Engineer: This site mixes greasy side chains with positive charges, so a binder must cover the former without leaving the latter buried and unpaired. The target is a putative Se/S carrier protein-like domain from Chloroflexota: MAKTFSVLLFHTSSHAIRAEKLLEEKGTACKLIPVPRHLSSDCGVCVRVRRQDRDKAEKLLEGAGVEVVEVHDL

The starting nanobody, numbered sequentially, is: QVQLQESGGGLVQAGGSLRLSCAVSGISVIYLDMYWYRQAPGKQRELVAIIESDGSIAYADSAKGRFTISRDNTKNTVYLQMDNLKPEDTAVYYCNAIRLLQSYWGQGTQVTVSS

Predicted starting complex, target first:
């Protein structure tokens, strides 16, 4: 496994906050963090998940209508 | 104001060791999630290790078994001990501190590993 975490990027801080709450409610470990300096984003916050949870998190958010703009493995 | 200063980089032969320091001023390290990143020439910046405020630690696969992150609360400093260094570890190493949703970065310290 080459990477330990992924970050999910969103259009707005409200999307990121909603995503973090939804993932928490569904039992997926996550954390709201500032977007790392080397990544470009529409807003300044993103959601960090374990790399193994990346695909599951994307599916959960899609099913709830929360759009993920980009995904980056750290 | 919160400031980060990396130090401890330098030139070392393969198989050698270095200890990087990230000295923090303006806030106690106990409130910070601390990340080490590195960037080799021509490559994207990549995560190396994390120590979170609660003491949780994670490593990138490239660092596991060779690198150790630690925190000294009395010196307000986070360390990256790098053992068995390889030429592939040559990079600028950056510390990044996060408090709540605020992010602080150091200027980086160069590590060069010669064969």
């Amino acid at each position: 496994m080459a990477k330990t975490f992924s970050v999910l990027l969103f259009h707005t801080s409200s999307h990121a906050i909603r995503a973090e709450k939804l993932l928490e409610e569904k039992g997926t470990a996550c954390k709201l963090i500032p977007v790392p300096r080397h990544l470009s984003s529409d807003c300044g916050v993103c959601v960090r998940v374990r790399r193994q949870d990346r695909d599951k998190a994307e599916k959960l958010l899609e099913g709830a209508g929360v759009e993920v703009v980009e995904v980056h493995d750290l | 104001q919160v400031q980060l200063q990396e130090s401890g980089g330098g030139l070392v032969q393969a198989g050698g060791s270095l200890r990087l320091s990230c000295a923090v001023s303006g806030i106690s390290v106990i409130y910070l999630d601390m990340y080490w990143y590195r960037q080799a020439p021509g490559k994207q910046r990549e995560l190396v290790a994390i120590i979170e405020s609660d003491g949780s630690i994670a490593y990138a696969d490239s660092a596991k078994g060779r690198f150790t992150i630690s925190r000294d609360n009395t010196k307000n400093t986070v360390y990256l001990q790098m053992d068995n260094l390889k030429p592939e570890d040559t990079a600028v190493y950056y510390c990044n501190a996060i408090r709540l949703l605020q992010s602080y970065w150091g200027q980086g310290t160069q590590v060069t590993v010669s064969s």

Analyst: Every structure and binding effect here, however plausible, is computed rather than measured.

Engineer: The binder's CDR3 residue Ser103 rests on the target's Pro34. How does Ser103 to Leu alter recognition?

Analyst: Predicted recognition worsens greatly, and no reliable pose emerges. Leucine may add bulk beside target backbone without offering hydrogen bonds. Serine stays.

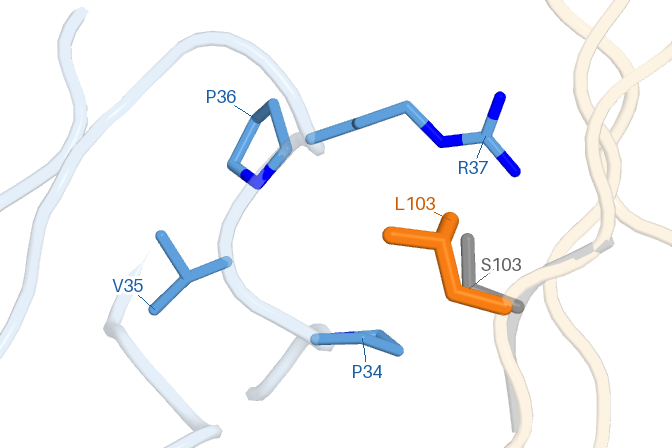
Ser103 to Leu overlaid near target Pro34 and Arg37, with the old side chain gray, the new orange and the target blue. These views use one predicted model apiece and draw its polar contacts as dashes; the discussion ignores those that don't recur across predictions.

Engineer: In CDR2, Ala58 touches target Phe5. How does Ala58 to Tyr fare?

Analyst: Better, by prediction. Tyrosine keeps Phe5 and reaches target Arg50, probably because its broad ring covers more surface. This becomes the best design so far.

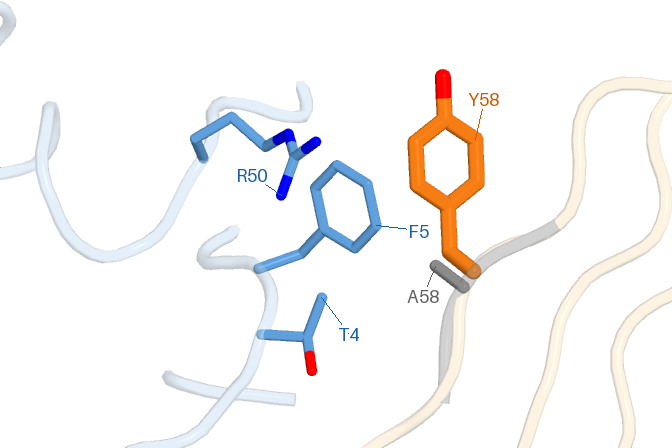
Ala58 to Tyr beside target Phe5 and Arg50.

Engineer: Do Tyr35 to Val, Tyr58 to Leu, Leu100 to Gln and Ser103 to Tyr make it stickier? Tyr35 hydrogen-bonds to target Arg48, Tyr58 covers Phe5 and Arg50, and the other two border Pro34.

Analyst: No, it is modelled as far less sticky, with no dependable placement. Valine cannot make Tyr35's hydrogen bond, but four substitutions share the blame.

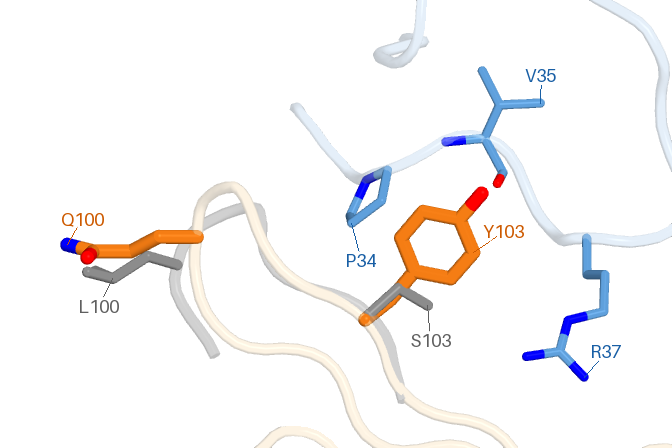
Ser103 to Tyr and Leu100 to Gln overlaid near target Pro34.

Engineer: Ser56 has no steady contact, Leu100 grazes Pro34 and Ser103 rests on it. True or false: Ser56 to Ile, Leu100 to Gly and Ser103 to Gln loosen binding.

Analyst: False; predicted binding tightens, and all three are kept. Gln103 retains Pro34 and adds hydrogen bonds to the backbone of target Val35 and Arg37. Ile56 finds no partner, Gly100 still grazes Pro34, and binder Leu101 loses target Ile33. Glutamine's long polar reach plausibly helps, though it is not isolated.

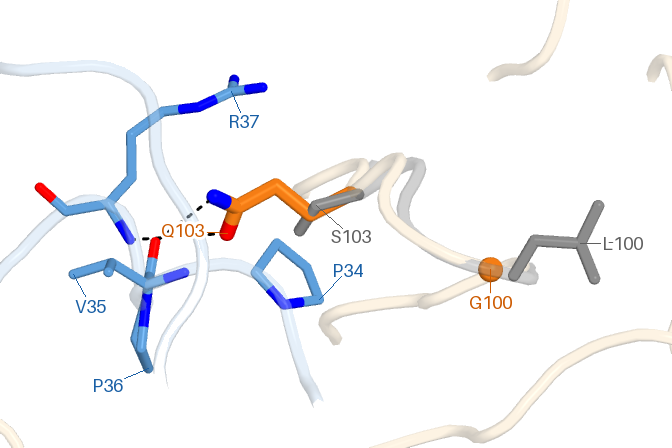
Ser103 to Gln and Leu100 to Gly beside target Pro34, Val35 and Arg37.

Engineer: How do Tyr35 to Phe, Tyr59 to Ser, Gly100 to Gln and Leu101 to Ser affect the bound state? Tyr35 bonds to Arg48, Tyr59's backbone to target Thr4, Gly100 skims Pro34, and Leu101 sits against target Leu32 and Val45.

Analyst: The computed bound state is strongly destabilised, leaving the pose uncertain. Losing Tyr35's hydroxyl or Leu101's greasy contact could each hurt.

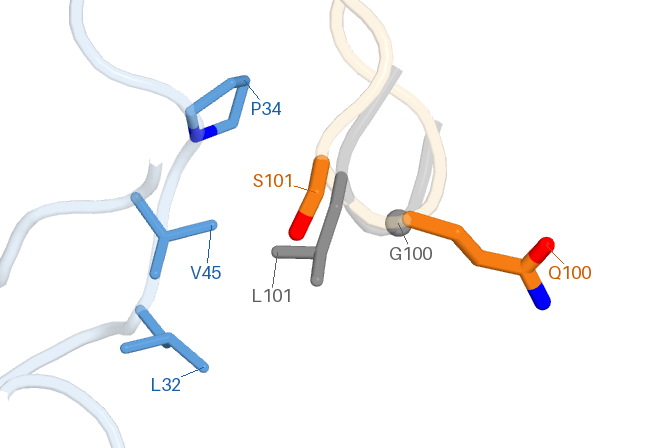
Leu101 to Ser and Gly100 to Gln overlaid near target Leu32, Pro34 and Val45.

Engineer: CDR1's Ile30 and Tyr31 lack steady contacts, while Glu52 forms salt bridges with target Lys31 and Arg48. How do Ile30 to Ser, Tyr31 to Ile and Glu52 to Asp alter recognition?

Analyst: Predicted recognition drops sharply, with no trustworthy pose. The shorter acid may miss its partners in this arrangement, or CDR1 may change shape.

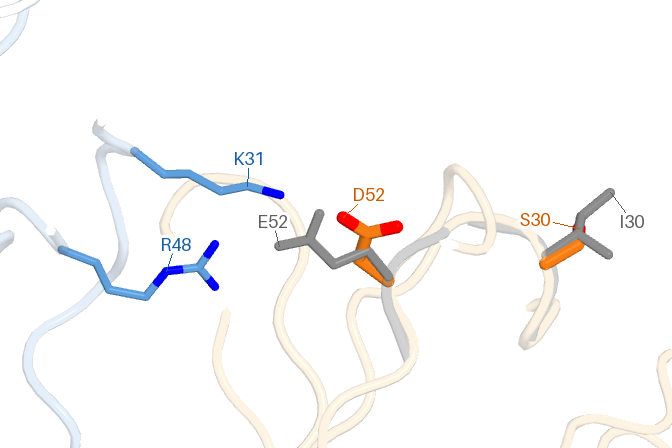
Glu52 to Asp and Ile30 to Ser overlaid, with target Lys31 and Arg48.

Engineer: How do Tyr58 to Ala, Arg99 to Tyr, Gln102 to Leu and Gln103 to Ser fare? Tyr58 touches Phe5, Arg99 nothing steadily, Gln102 grazes Pro34, and Gln103 holds Pro34 and nearby backbone.

Analyst: Far worse, in the model. Ala58 keeps Phe5 and Ser103 keeps Pro34, but Gln103's hydrogen bonds vanish, as does a backbone bond from binder Leu47 to target Leu74. Those losses probably outweigh small packing gains elsewhere.

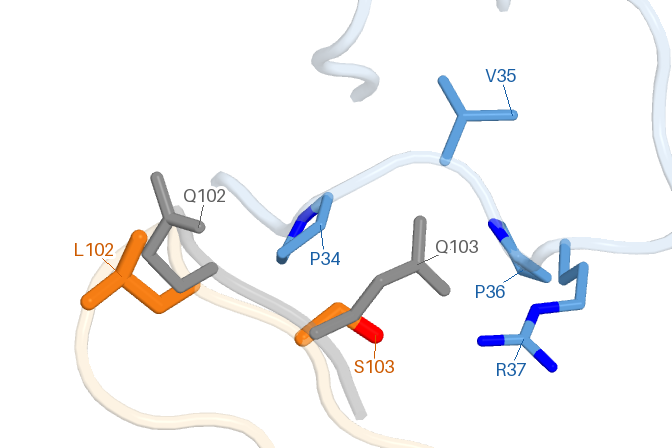
Gln103 to Ser and Gln102 to Leu beside target Pro34, Val35 and Arg37.

Engineer: Do Tyr31 to Ile, Glu52 to Asp, Tyr58 to Ala and Ile98 to Val make it stickier? Tyr31 has no partner, Glu52 bridges Lys31 and Arg48, Tyr58 meets Phe5, and Ile98 meets Pro34.

Analyst: Yes, it is predicted to be stickier, and becomes the best design so far. The pose shifts: Asp52 touches Phe5 and pairs with Arg48, Ala58 touches Thr4 and Phe5, and Val98 keeps Pro34. Binder Asp33 now also pairs with Arg48, which Tyr35 releases, and binder Tyr37 bonds to Arg37's backbone. Three of these substitutions appeared in losing steps, so the smaller side chains may work only together.

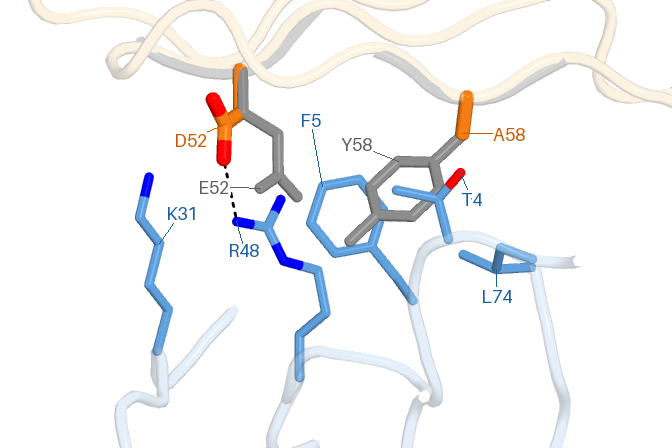
Tyr58 to Ala and Glu52 to Asp near target Thr4, Phe5 and Arg48, with the old binder overlaid.

Engineer: Ile56 now covers Phe5 and Arg50, Gln103 rests on Pro34, and Ile30 has no partner. True or false: Ile30 to Ser, Ile56 to Asn and Gln103 to Ser loosen binding.

Analyst: True; expected binding is much weaker. Asn56 keeps only Phe5 and Ser103 loses steady contact, suggesting too little cover at both spots.

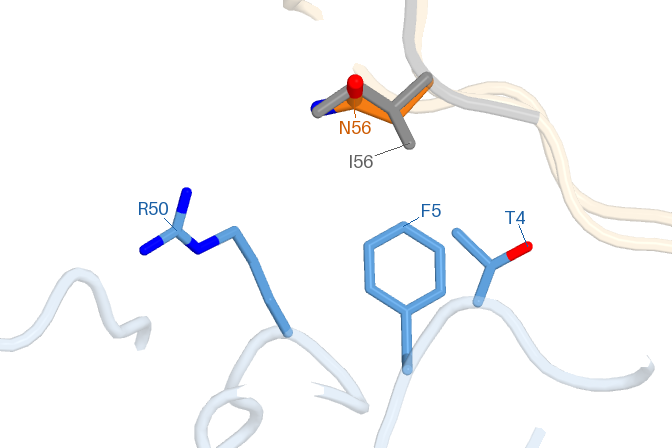
Ile56 to Asn beside target Phe5 and Arg50.

Engineer: How do Asp52 to Glu, Ser53 to Phe, Gly100 to Ser and Leu101 to Glu affect the bound state? Asp52 meets Phe5 and Arg48, Ser53 hydrogen-bonds to Lys31, Gly100 skims Leu32 through Pro34, and Leu101 covers Leu32, Ile33 and Val45.

Analyst: It is greatly destabilised in the prediction, without a settled pose. Putting charge on a greasy patch and removing Ser53's hydroxyl are both plausible costs.

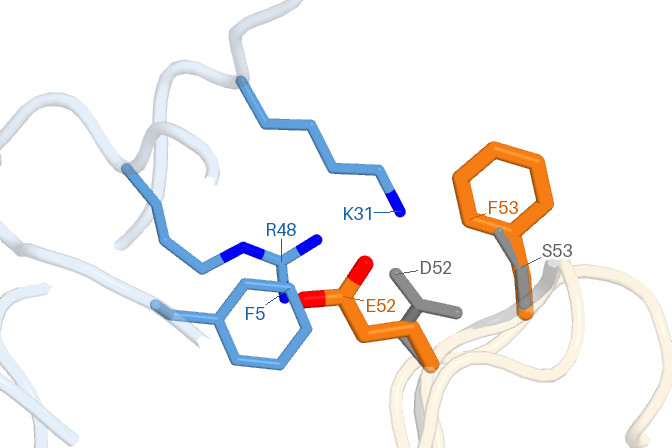
Asp52 to Glu and Ser53 to Phe overlaid near target Phe5, Lys31 and Arg48.

Engineer: How do Asp33 to Glu, Asp52 to Glu, Val98 to Tyr and Leu101 to Pro alter recognition? The acids share Arg48, Asp33 also holds Lys31, Val98 touches Pro34, and Leu101 covers that greasy patch.

Analyst: Modelled recognition is far poorer. The binder docks differently, with Glu33 and Tyr98 against target Cys43 and Gly44, and neither acid in a salt bridge. Longer side chains may not fit the previous arrangement.

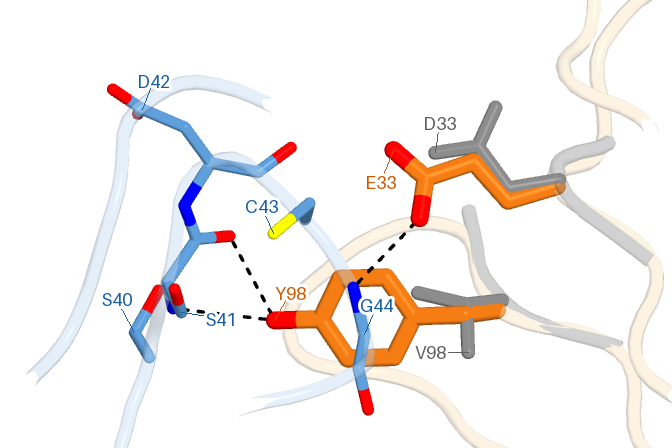
Val98 to Tyr and Asp33 to Glu near target Ser41, Cys43 and Gly44, with the old binder overlaid.

Engineer: How do Ile56 to Ser, Arg99 to Lys, Gly100 to Phe and Gln103 to Asp fare? Ile56 covers Phe5 and Arg50, Arg99 is free, and the other two border Pro34.

Analyst: Much worse, as computed. In a different pose, Ser56 meets Pro34 and Arg37, while the three new CDR3 residues make no steady contact. Lost packing at 56 and crowding at 100 may contribute.

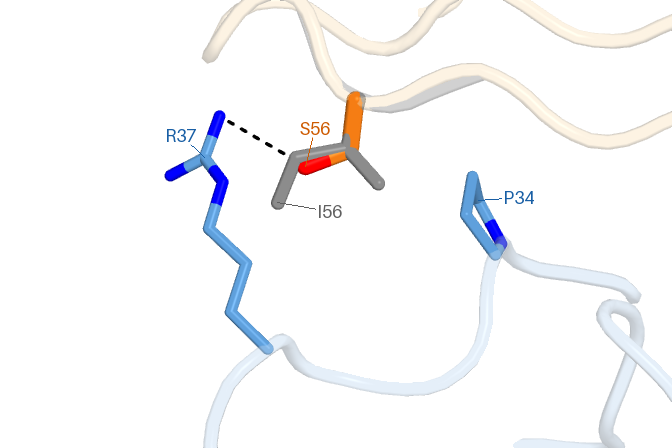
Ile56 to Ser near target Pro34 and Arg37, with the old binder overlaid.

Engineer: Do Asp33 to Tyr, Asp52 to Tyr, Asp54 to Gln and Ile57 to Asn make it stickier? The first two share Arg48, Asp54 is unpartnered, and Ile57's backbone bonds to Thr4.

Analyst: No, far less sticky by prediction. The binder reorients, putting Tyr33 on Ile33 and Pro34 and leaving Tyr52 without a partner. Neutral rings presumably cannot replace the salt bridges.

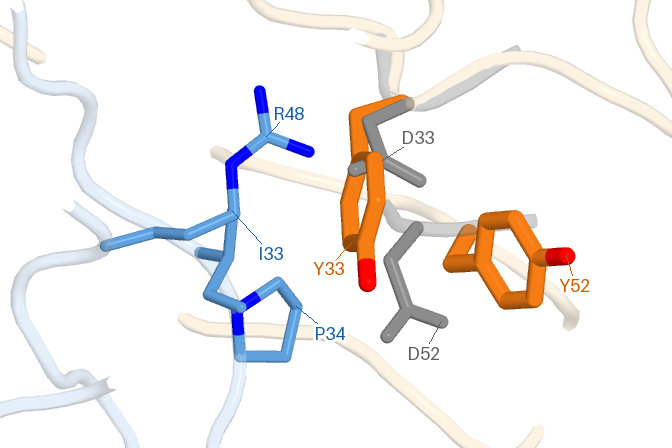
Asp33 to Tyr and Asp52 to Tyr, with target Ile33, Pro34 and Arg48 and the old binder overlaid.

Engineer: Asp52 touches Phe5 and pairs with Arg48. True or false: Asp52 to Glu alone loosens binding.

Analyst: True; predicted binding is far weaker, with no convincing pose. The charge is unchanged and glutamate served in earlier designs, so the shifted arrangement seems to lack room for an extra carbon.

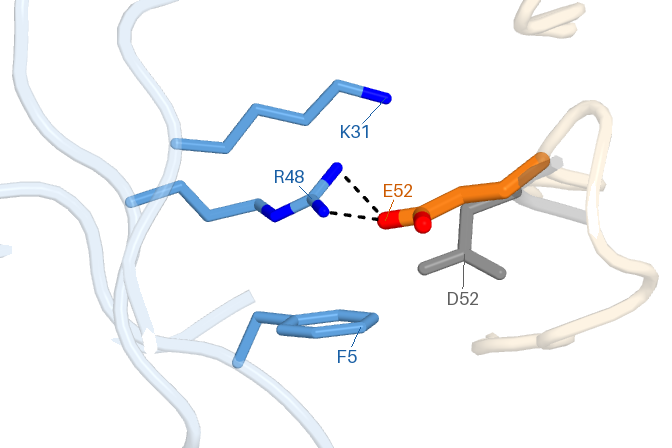
Asp52 to Glu near target Phe5, Lys31 and Arg48.

Engineer: How do Asp52 to Glu, Ile56 to Ser, Gly100 to Leu and Gln103 to Asp affect the bound state? The first two flank Phe5, the others Pro34.

Analyst: The modelled complex is heavily destabilised and poorly defined. Glu52 alone could account for that, so we learn little about the rest.

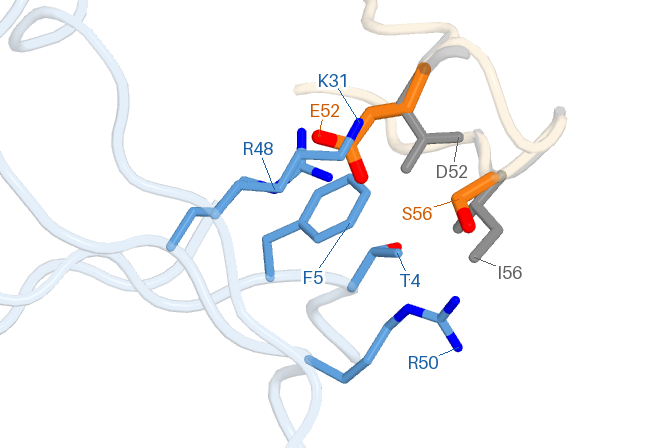
Asp52 to Glu and Ile56 to Ser overlaid near target Phe5, Arg48 and Arg50.

Engineer: How do Val29 to Ile, Ile31 to Leu, Ile56 to Asn and Gln103 to Ser alter recognition? The CDR1 pair lacks steady contacts, Ile56 covers Phe5 and Arg50, and Gln103 touches Pro34.

Analyst: Predicted recognition falls steeply, and the placement is unreliable. Asn56 and Ser103 have lost together before, which casts suspicion on that pair.

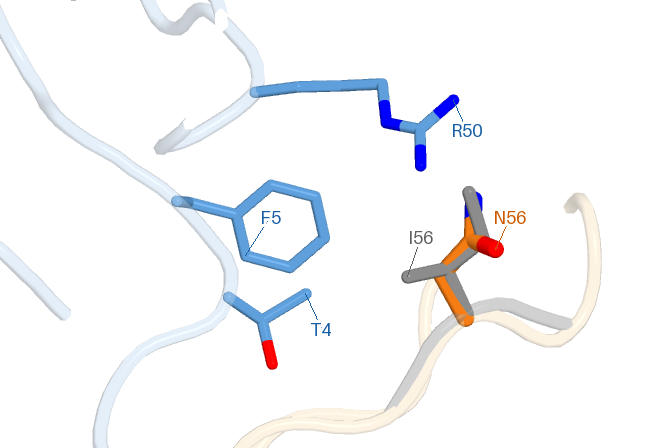
Ile56 to Asn near target Phe5 and Arg50.

Engineer: How do Asp52 to Glu, Ile56 to Ser and Ile57 to Thr fare? These residues hold Arg48, Phe5, Arg50 and Thr4 between them.

Analyst: Far worse in the prediction, with no clear pose. Threonine could keep the backbone bond, so Glu52 and the smaller Ser56 are likelier causes.

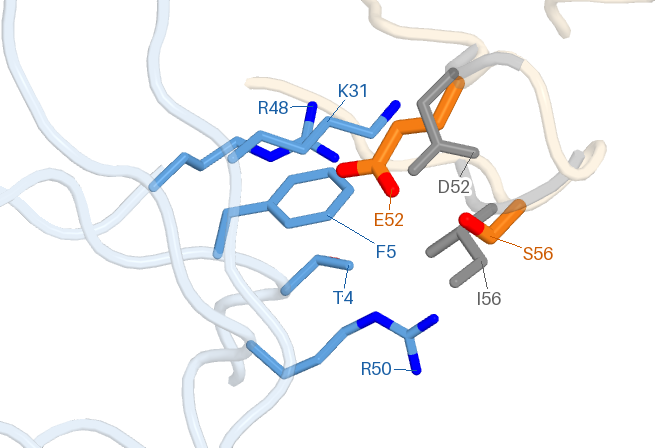
Asp52 to Glu and Ile56 to Ser overlaid near target Thr4, Phe5, Arg48 and Arg50.

Engineer: Which design is best overall?

Analyst: The one carrying Ile31, Asp52, Ile56, Val98, Gly100 and Gln103, with Ala58 restored. It is predicted to bind far better than the start, through a confidently modelled interface: QVQLQESGGGLVQAGGSLRLSCAVSGISVIILDMYWYRQAPGKQRELVAIIDSDGIIAYADSAKGRFTISRDNTKNTVYLQMDNLKPEDTAVYYCNAVRGLQQYWGQGTQVTVSS

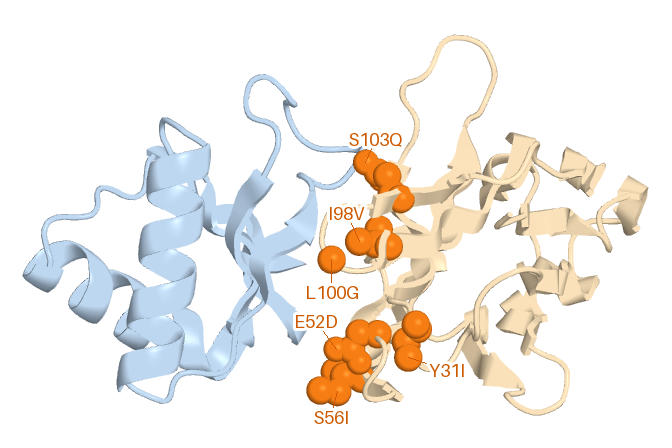
The final complex, target pale blue and binder pale orange, with changed side chains as orange spheres.

Engineer: What does this target want from a binder?

Analyst: The predictions favor short acids at binder positions 33 and 52 for target Arg48, with Asp33 and Ser53 holding Lys31. They favor compact hydrophobic groups, Ile50, Ile56 and Ala58, around Phe5, and Leu101 on Leu32, Ile33 and Val45. Val98 and Gln103 cover Pro34, while framework Tyr37 and Trp105 meet Arg37.

In this pose, the clearest thing to avoid is lengthening Asp52. Combined substitutions also argue, less firmly, against polar residues at 56 or 101, removing the acids, and replacing Gln103 with serine or aspartate.